A tyrosine flanked by histidines and arginines marks the largely helical site at which an antibody Fv is modelled against an OsmC family protein from Nakamurella. All structures and effects on binding described here are computational predictions, not measurements.

Target sequence: MADPRHPRPVDPLDPVADTGRVRVDRTGPGRYAAGNGRATAIPIGLAGSAGAYSPTELLRIALAGCVGLSADHVVSRRLGGESEVSIAVTGDHDPVERRFTRLASTMTLDLSGLDPQAQEQLRAVVTRAVHRYCTVGRTLEHATPVPLAVVGSA

Starting Fv: VH: EVQLLESGGGLVQPGGSLRLSCAASGFTFRLTTMSWVRQAPGKGLEWVSAISFLEGNKYYADSVKGRFTISRDNSKNTLYLQMNSLRAEDTAVYYCAKFEWSDIEDTFWGQGTLVTVSS VL: DIVMTQSPDSLAVSLGERATINCKSSQSLLDSFLNENDLAWYQQKPGQPPKLLIYWASSRLSGVPDRFSGSGSGTDFTLTISSLQAEDVAVYYCQQHYSTTVTFGQGTKVEIK

Predicted complex (target, then binder):
Amino acid sequence: MADPRHPRPVDPLDPVADTGRVRVDRTGPGRYAAGNGRATAIPIGLAGSAGAYSPTELLRIALAGCVGLSADHVVSRRLGGESEVSIAVTGDHDPVERRFTRLASTMTLDLSGLDPQAQEQLRAVVTRAVHRYCTVGRTLEHATPVPLAVVGSA
Amino acid sequence: EVQLLESGGGLVQPGGSLRLSCAASGFTFRLTTMSWVRQAPGKGLEWVSAISFLEGNKYYADSVKGRFTISRDNSKNTLYLQMNSLRAEDTAVYYCAKFEWSDIEDTFWGQGTLVTVSS
Amino acid sequence: DIVMTQSPDSLAVSLGERATINCKSSQSLLDSFLNENDLAWYQQKPGQPPKLLIYWASSRLSGVPDRFSGSGSGTDFTLTISSLQAEDVAVYYCQQHYSTTVTFGQGTKVEIK
């Protein structure tokens, strides 16, 4: 009975399922903009372009953000909600195959307030949280099909 | 201190509806996967539903799919279970739970709320 | 859903004797990256919520007596009470936490013979 052209209202109190459509629209030669209807648009361009991110930068940023969000609750519980956290993602690039062969995340935390046992416990729970919850990381660890369809507009 | 306080249980006729609430405190609710587990009188534990925090996925046991809807209001630190088309076999104590797979000692259960479905 | 099957459904054991409860899962619970079996054991007494005893198949939660031990890997797991005490009369459940859709075994009632 549901009409896809008139979907049922989403309960405004529910989290949005993170499986929906995203779009990127061309804004000029070699320039695109991504949006989700909620946040400032993300400008996309070639590597090194002023005022824009490259697609491979956005891939690494997506992984870094997912690592951070996946472990945010366990970090906050043990270090406090105001603790500084930074995540860097580096990649080994194969220019012949035009892909990353390895993406590595490094999370940097101020551990100075924890004894060695508490530091080791924190590393373990962060590792578990990222392993279990990070959708971006789990997607990259599996062979995920990425089909393309080219269609005309009316 | 983690607290999970269920409410909204009661007596309802078959085919009726009920909404359960779970007020949460003592942890960062919006960053936590939350679950409902039920136990019929004299019976075992049955997982009912979960809502993940990162991707926002909702999961349901086959016995309740299409009839129950899990939801959350992160601004009120509250988990919900909307139960429609209730049946006698839905009679149970309903527990709100947080199961933390990455840090198992951070797993907590509420005290439960009784739902009785009877004509 | 991962189906959890316990055996036996009930068990009567003399005080001081060994009680053994088995749990089988419909798929492996071994997280090969972490090298951890995602299985927990709970004790439940009447009118109380379940109490966690064992996690990761064999790790005892702080405060749980030494007579409780867990073993097994993959799909086959065991809870052992080495010397049954009167306060151990309860229903015991295994639970998988391999997936977000946690599921429980049907329970095993342990009684004094």

Numbering runs sequentially along each chain. Binder residues are marked heavy-chain or light-chain, and unmarked residues are the target's. Initially, heavy-chain CDR-H2 and CDR-H3 meet that tyrosine, Tyr133, along with His73, while light-chain CDR-L1 faces Arg128, His131 and Arg132. Each round modifies the current lead, the best design so far, and is compared with it.

In round 1, light-chain F33Y is swapped into the current lead and does not alter predicted binding. Either ring rests against His131, and the added hydroxyl finds no partner. The starting design is kept.

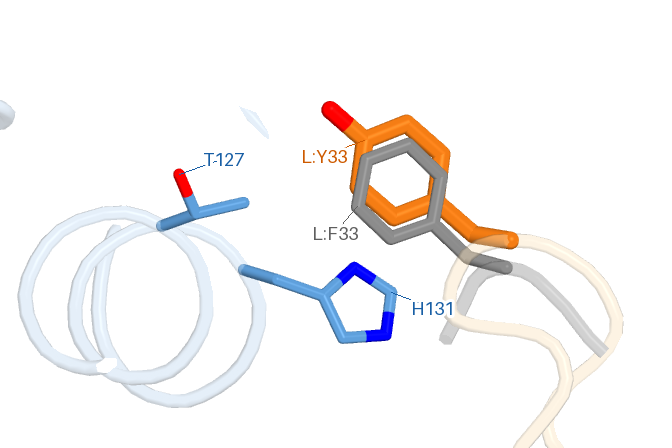
Light-chain F33Y is shown with the old side chain in gray, the new one in orange, and target Thr127 and His131 in blue. Each close-up shows one of several predicted models, with close polar atoms joined by dashes; the text follows the consensus of the predictions, so the two can differ.

Round 2 tries light-chain L34I; modelled binding holds steady, and leucine stays. Isoleucine still meets Arg128 but trades His131 for Ala124 and Thr127. Polar contacts from light-chain Asp31 and Glu36 disappear while others form from heavy-chain Thr33 and Glu105, perhaps balancing the loss.

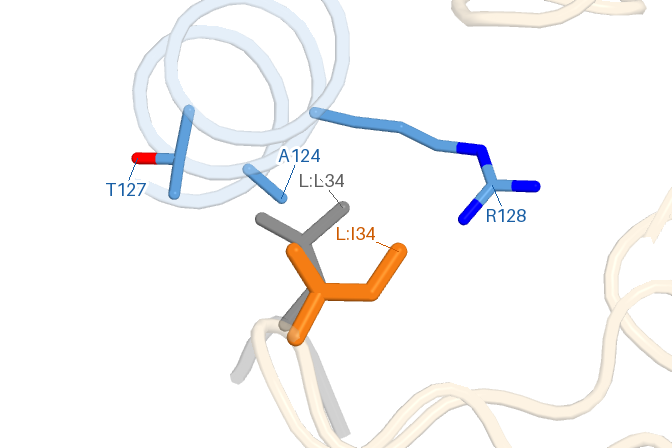
Light-chain L34I is shown with target Ala124, Thr127 and Arg128, the old binder superposed on the new pose.

Round 3 assesses light-chain D31Y/F33I/L34I; the binder is predicted to perform like the current lead, which is retained. Tyrosine preserves the aspartate's hydrogen bond to His131 and adds packing there and on Arg128. Light-chain Ile33 still touches His131, and light-chain Ile34 moves as before, suggesting that this edge accepts several arrangements.

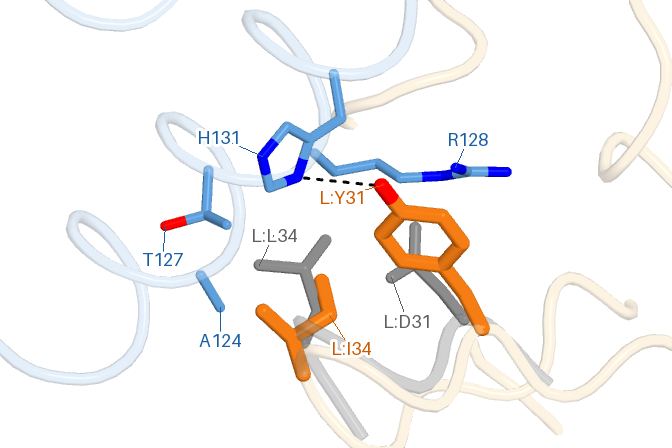
Light-chain D31Y/L34I is shown with target Ala124, Thr127, Arg128 and His131, the old binder superposed on the new pose.

If heavy-chain L54Y/E55Q and light-chain D38A are made, as in round 4, binding is expected to be poorer. The original residues respectively pack against Leu69, pair with the Asp18 backbone and form a salt bridge with Arg132. The variant cannot be placed reliably on the target, so the cause is unresolved, and it is set aside.

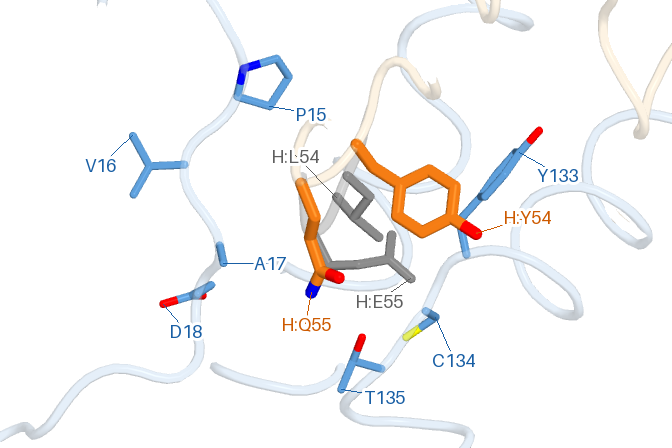
Heavy-chain L54Y/E55Q is shown with target Pro15 to Asp18 and Tyr133 to Thr135.

If the binder is edited by light-chain V102D, as in round 5, it is predicted to bind more strongly. Neither residue at this CDR-L3 position holds a stable contact with the target. Elsewhere, heavy-chain Phe53 gains Ser70, and heavy-chain Glu100 replaces heavy-chain Leu31 in packing against His73. The benefit seems indirect, and the contacts do not establish its cause. This variant becomes the current lead.

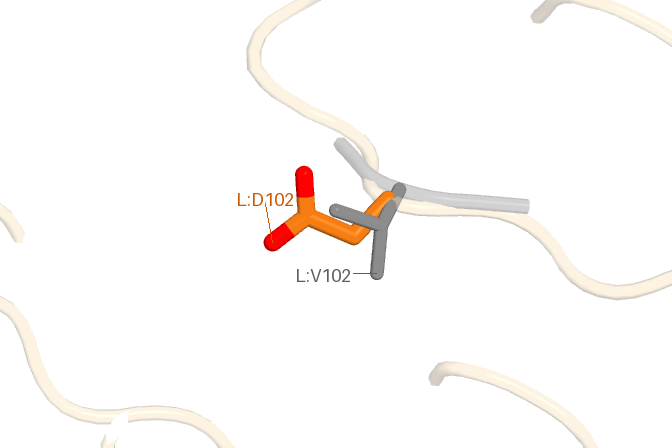
Light-chain V102D is shown with no target residue near enough to draw.

In round 6, the binder is altered by heavy-chain W101Y, and its predicted grip loosens. Both rings lie against Arg132, but the binder shifts: heavy-chain Phe53 and Glu100 stop packing on His73, and heavy-chain Glu55 loses its backbone bond to Asp18. The larger indole may help seat the loops in this background, and it stays.

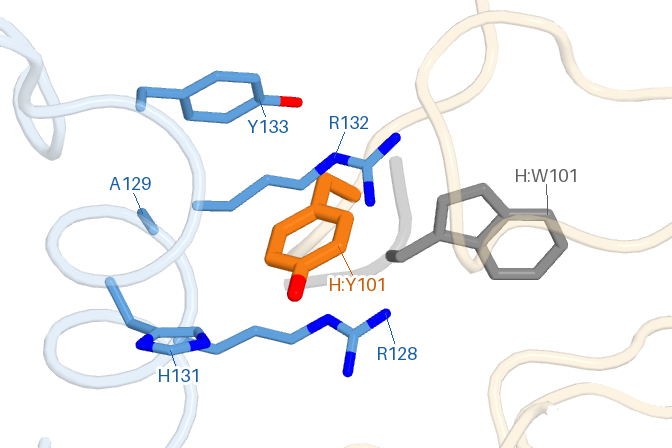
Heavy-chain W101Y is shown with target Arg128, His131, Arg132 and Tyr133.

Swapped into the current lead in round 7, heavy-chain E100T and light-chain D31M/H97R greatly impair predicted binding. The short threonine loses the glutamate's hydrogen bonds to His73 and Tyr133, and methionine gives up the aspartate's bond to His131. Arginine retains a backbone hydrogen bond to Arg132 but brings positive charge close to it and to Arg128. The pose moves. Lost bonds and repulsion are both plausible causes, and the set is discarded.

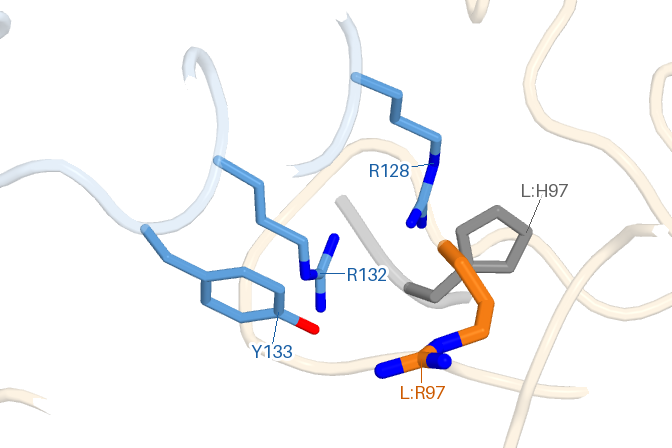
Light-chain H97R is shown with target Arg128, Arg132 and Tyr133.

Round 8 tries heavy-chain E55D; modelled binding drops. Aspartate keeps the hydrogen bonds to the Asp18 backbone and Thr135, and avoids the close approach to Asp18's like charge. However, it no longer packs against Thr135, and heavy-chain Phe53 leaves His73. Glutamate, which is retained, may gain more from its reach than it loses to repulsion.

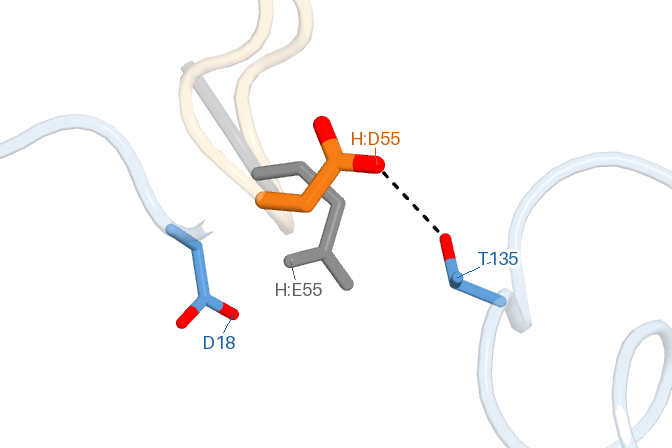
Heavy-chain E55D is shown with target Asp18 and Thr135.

Round 9 assesses heavy-chain L31A/S102G with light-chain L34F; the binder is predicted to underperform the current lead. Alanine loses the leucine's contact with Asp72, and glycine only grazes Val125 and Arg128, whereas serine sits against Arg128 and Ala129. Phenylalanine adds Thr127, but light-chain Asp31 releases His131. Thinner heavy-chain packing may contribute, although no substitution is isolated. None is kept.

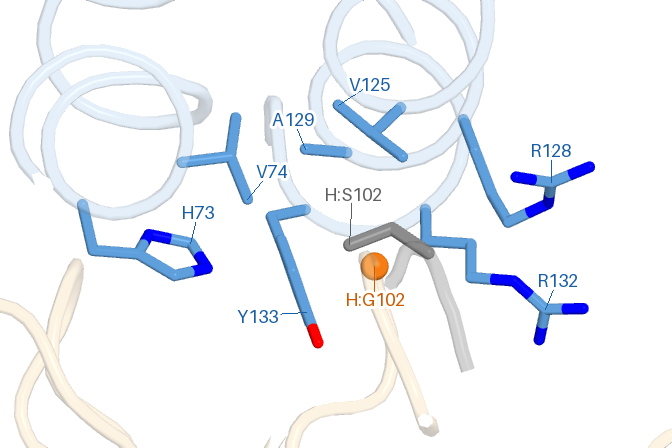
Heavy-chain S102G is shown with target residues including Val125, Arg128 and Ala129.

If heavy-chain S102R is made, as in round 10, binding is expected to be far poorer. Arginine keeps Ala129 but leaves Arg128 for His73 and Tyr133. The binder shifts, and heavy-chain Phe53 and Glu100 both lose His73. A long cationic side chain probably crowds its neighbours in this tight, already basic space. Serine stays.

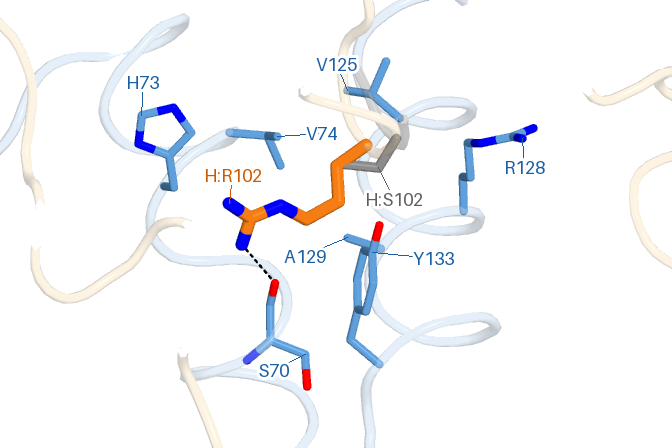
Heavy-chain S102R is shown with target residues including His73, Ala129 and Tyr133.

If the binder is edited by heavy-chain L54W/E100M/S102Q, as in round 11, it is predicted to bind much less strongly. No dependable pose emerges, so the new contacts are unknown. Methionine cannot reproduce the glutamate's hydrogen bonds to His73 and Tyr133, and the larger residues may fit poorly near Leu69 and Ala129. The current lead stands.

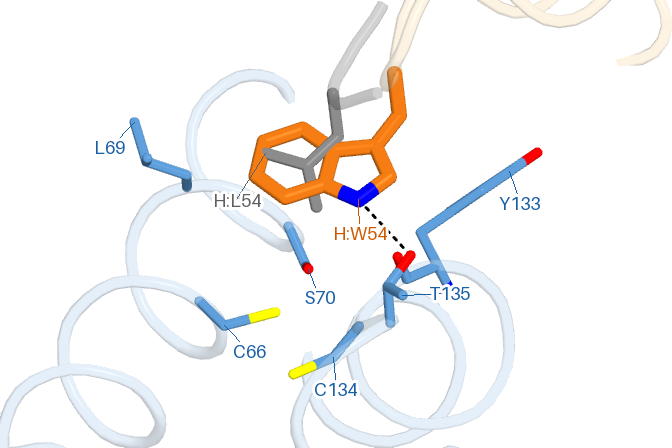
Heavy-chain L54W is shown with target residues including Leu69, Ser70 and Tyr133.

In round 12, the binder is altered by light-chain L34I, and its predicted grip loosens. Isoleucine keeps Arg128 and loses His131, this time without gaining Ala124 or Thr127. The Arg128 salt bridge passes from light-chain Glu36 to light-chain Asp38, and heavy-chain Trp101 leaves Arg132. The same substitution is neutral before light-chain V102D, so its effect appears to depend on background. Leucine is retained.

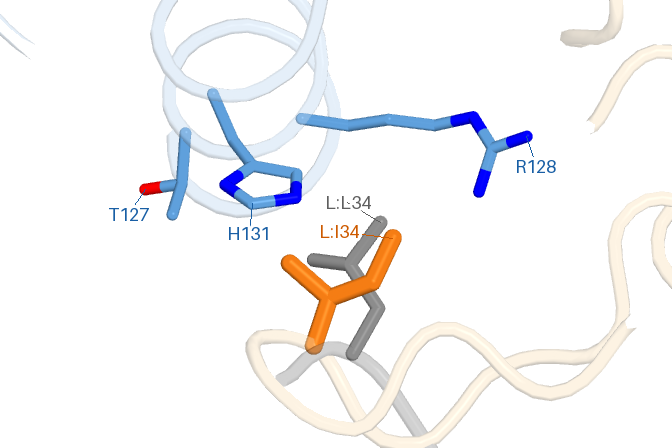
Light-chain L34I is shown with target Thr127, Arg128 and His131.

Swapped into the current lead in round 13, heavy-chain S52F/S102A and light-chain F33K boost predicted binding. Heavy-chain Phe52 reaches Tyr133, where serine has no lasting contact, and alanine preserves the fit against Arg128 and Ala129. Lysine still lies along His131 while its charged tip pairs with Glu141. The added aromatic packing and the salt bridge could each contribute. All three substitutions are carried forward.

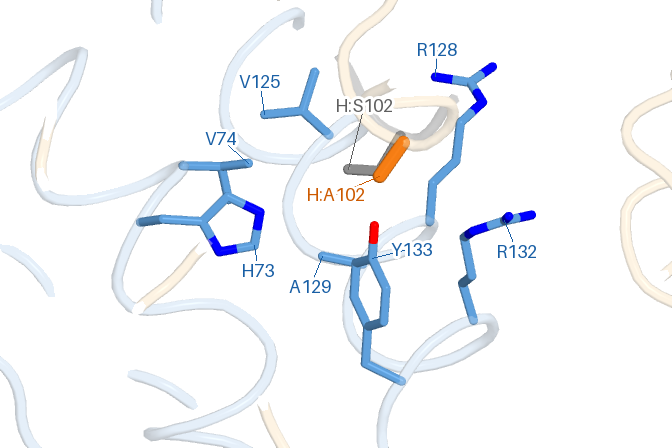
Heavy-chain S102A is shown with target residues including Val125, Arg128 and Ala129.

Round 14 tries heavy-chain L54I/N57D with light-chain H97F; modelled binding rises. Isoleucine extends the leucine's Leu69 contact to Ser70 and Tyr133. Heavy-chain position 57 remains peripheral, and light-chain Phe97 keeps the backbone hydrogen bond to Arg132. Heavy-chain Leu31 gains a backbone bond to His73, while heavy-chain Glu55 loses its hydrogen bond to Thr135. A closer fit by isoleucine is plausible but not tested alone. This variant becomes the current lead.

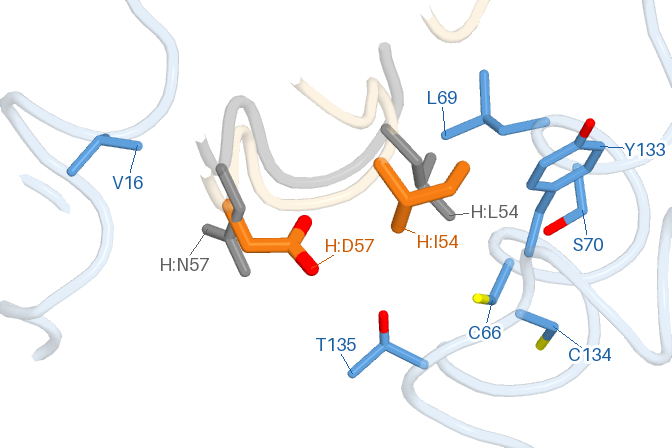
Heavy-chain L54I/N57D is shown with target residues including Val16, Leu69, Ser70 and Tyr133.

Round 15 assesses light-chain S99T; the binder is predicted to perform like the current lead. Neither residue engages the target consistently, so the extra methyl group apparently has little to act on. It is not adopted.

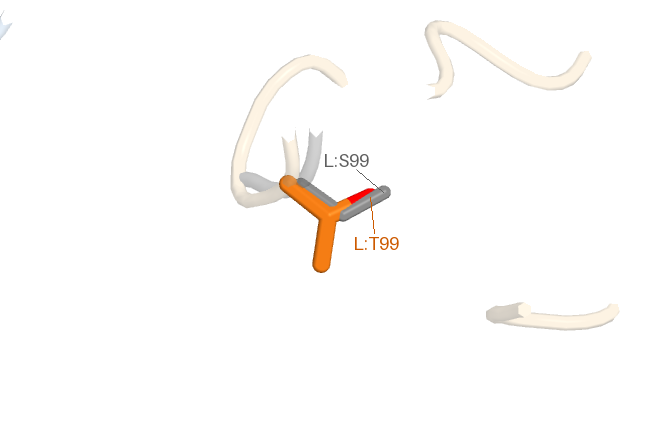
Light-chain S99T is shown with no target residue close enough to include.

If heavy-chain T33V/E100D/W101Y is made, as in round 16, binding is expected to be comparable. Aspartate retains the hydrogen bonds to His73 and Tyr133 but stops packing on the latter, which valine and tyrosine now cover. The tyrosine exchanges the tryptophan's Arg132 packing for backbone hydrogen bonds to Arg132 and Tyr133. These gains may offset His73 contacts lost by heavy-chain Leu31 and Phe53, which would explain the contrast with round 6. The current lead is unchanged.

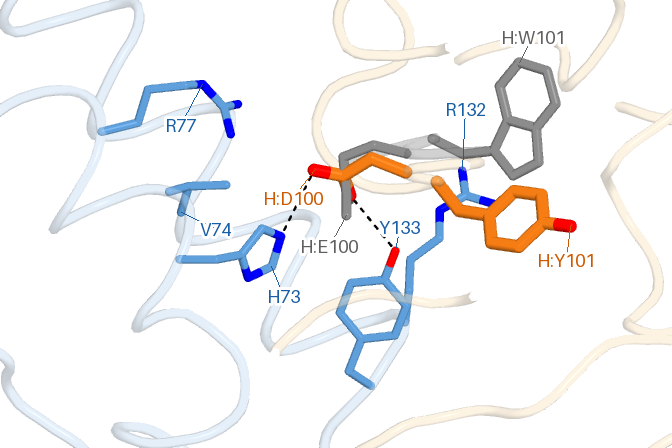
Heavy-chain E100D/W101Y is shown with target residues including His73, Arg132 and Tyr133.

If the binder is edited by heavy-chain K58L/F99M and light-chain W56Y, as in round 17, it is predicted to bind less strongly. Leucine forfeits the lysine's salt bridge with Asp14 and its packing against Val16. Heavy-chain position 99 still only brushes Tyr133, and light-chain position 56 still meets Arg128, making the lost lysine the likeliest, though unproven, cause. The set is dropped.

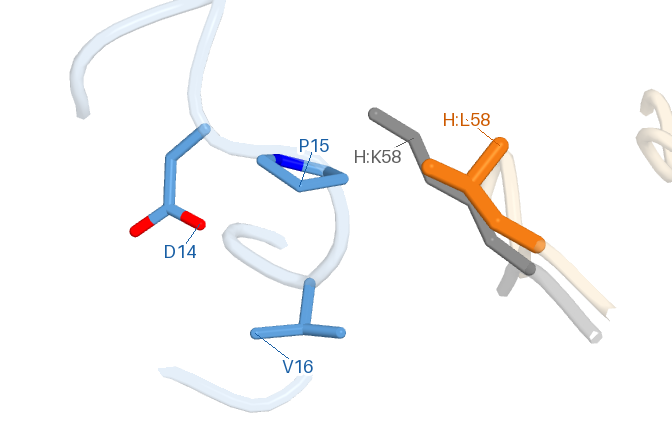
Heavy-chain K58L is shown with target Asp14, Pro15 and Val16.

The best design overall is the round 14 variant, carrying heavy-chain S52F/L54I/N57D/S102A and light-chain F33K/H97F/V102D. It is predicted to bind far better than the starting Fv, with a confidently modelled interface.

Final Fv: VH: EVQLLESGGGLVQPGGSLRLSCAASGFTFRLTTMSWVRQAPGKGLEWVSAIFFIEGDKYYADSVKGRFTISRDNSKNTLYLQMNSLRAEDTAVYYCAKFEWADIEDTFWGQGTLVTVSS VL: DIVMTQSPDSLAVSLGERATINCKSSQSLLDSKLNENDLAWYQQKPGQPPKLLIYWASSRLSGVPDRFSGSGSGTDFTLTISSLQAEDVAVYYCQQFYSTTDTFGQGTKVEIK

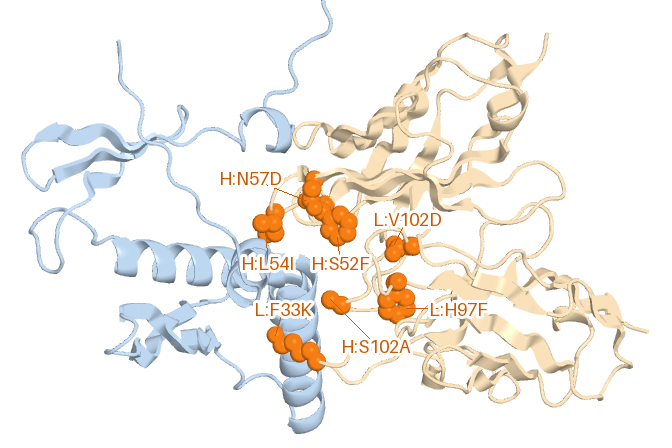
The final complex is shown with the target in pale blue, the binder in pale orange and the side chains that differ from the start as orange spheres.

The predictions favor a binder that surrounds Tyr133 and neighbouring Leu69, Ser70 and His73 with aromatic residues at heavy-chain 52 and 53 and a branched aliphatic residue at heavy-chain 54. They favor a carboxylate at heavy-chain 100 to bond with His73 and Tyr133, an aromatic ring at heavy-chain 101, and a small alanine or serine at heavy-chain 102. Complementary charges ring this core: heavy-chain Asp103 meets Arg77 and Arg78, heavy-chain Lys58 meets Asp14, and light-chain Glu36 and Lys33 meet Arg128 and Glu141, respectively. Aspartate is also preferred to valine at light-chain 102, despite lacking a steady contact.

The predictions disfavor arginine at heavy-chain 102 and shortening heavy-chain Glu55, while light-chain L34I and heavy-chain W101Y are neutral at best. Combined substitutions suggest, less certainly, avoiding loss of the heavy-chain 100 acid or heavy-chain Lys58, large rings at heavy-chain 54, glycine or glutamine at heavy-chain 102, and positive charge beside Arg128 and Arg132.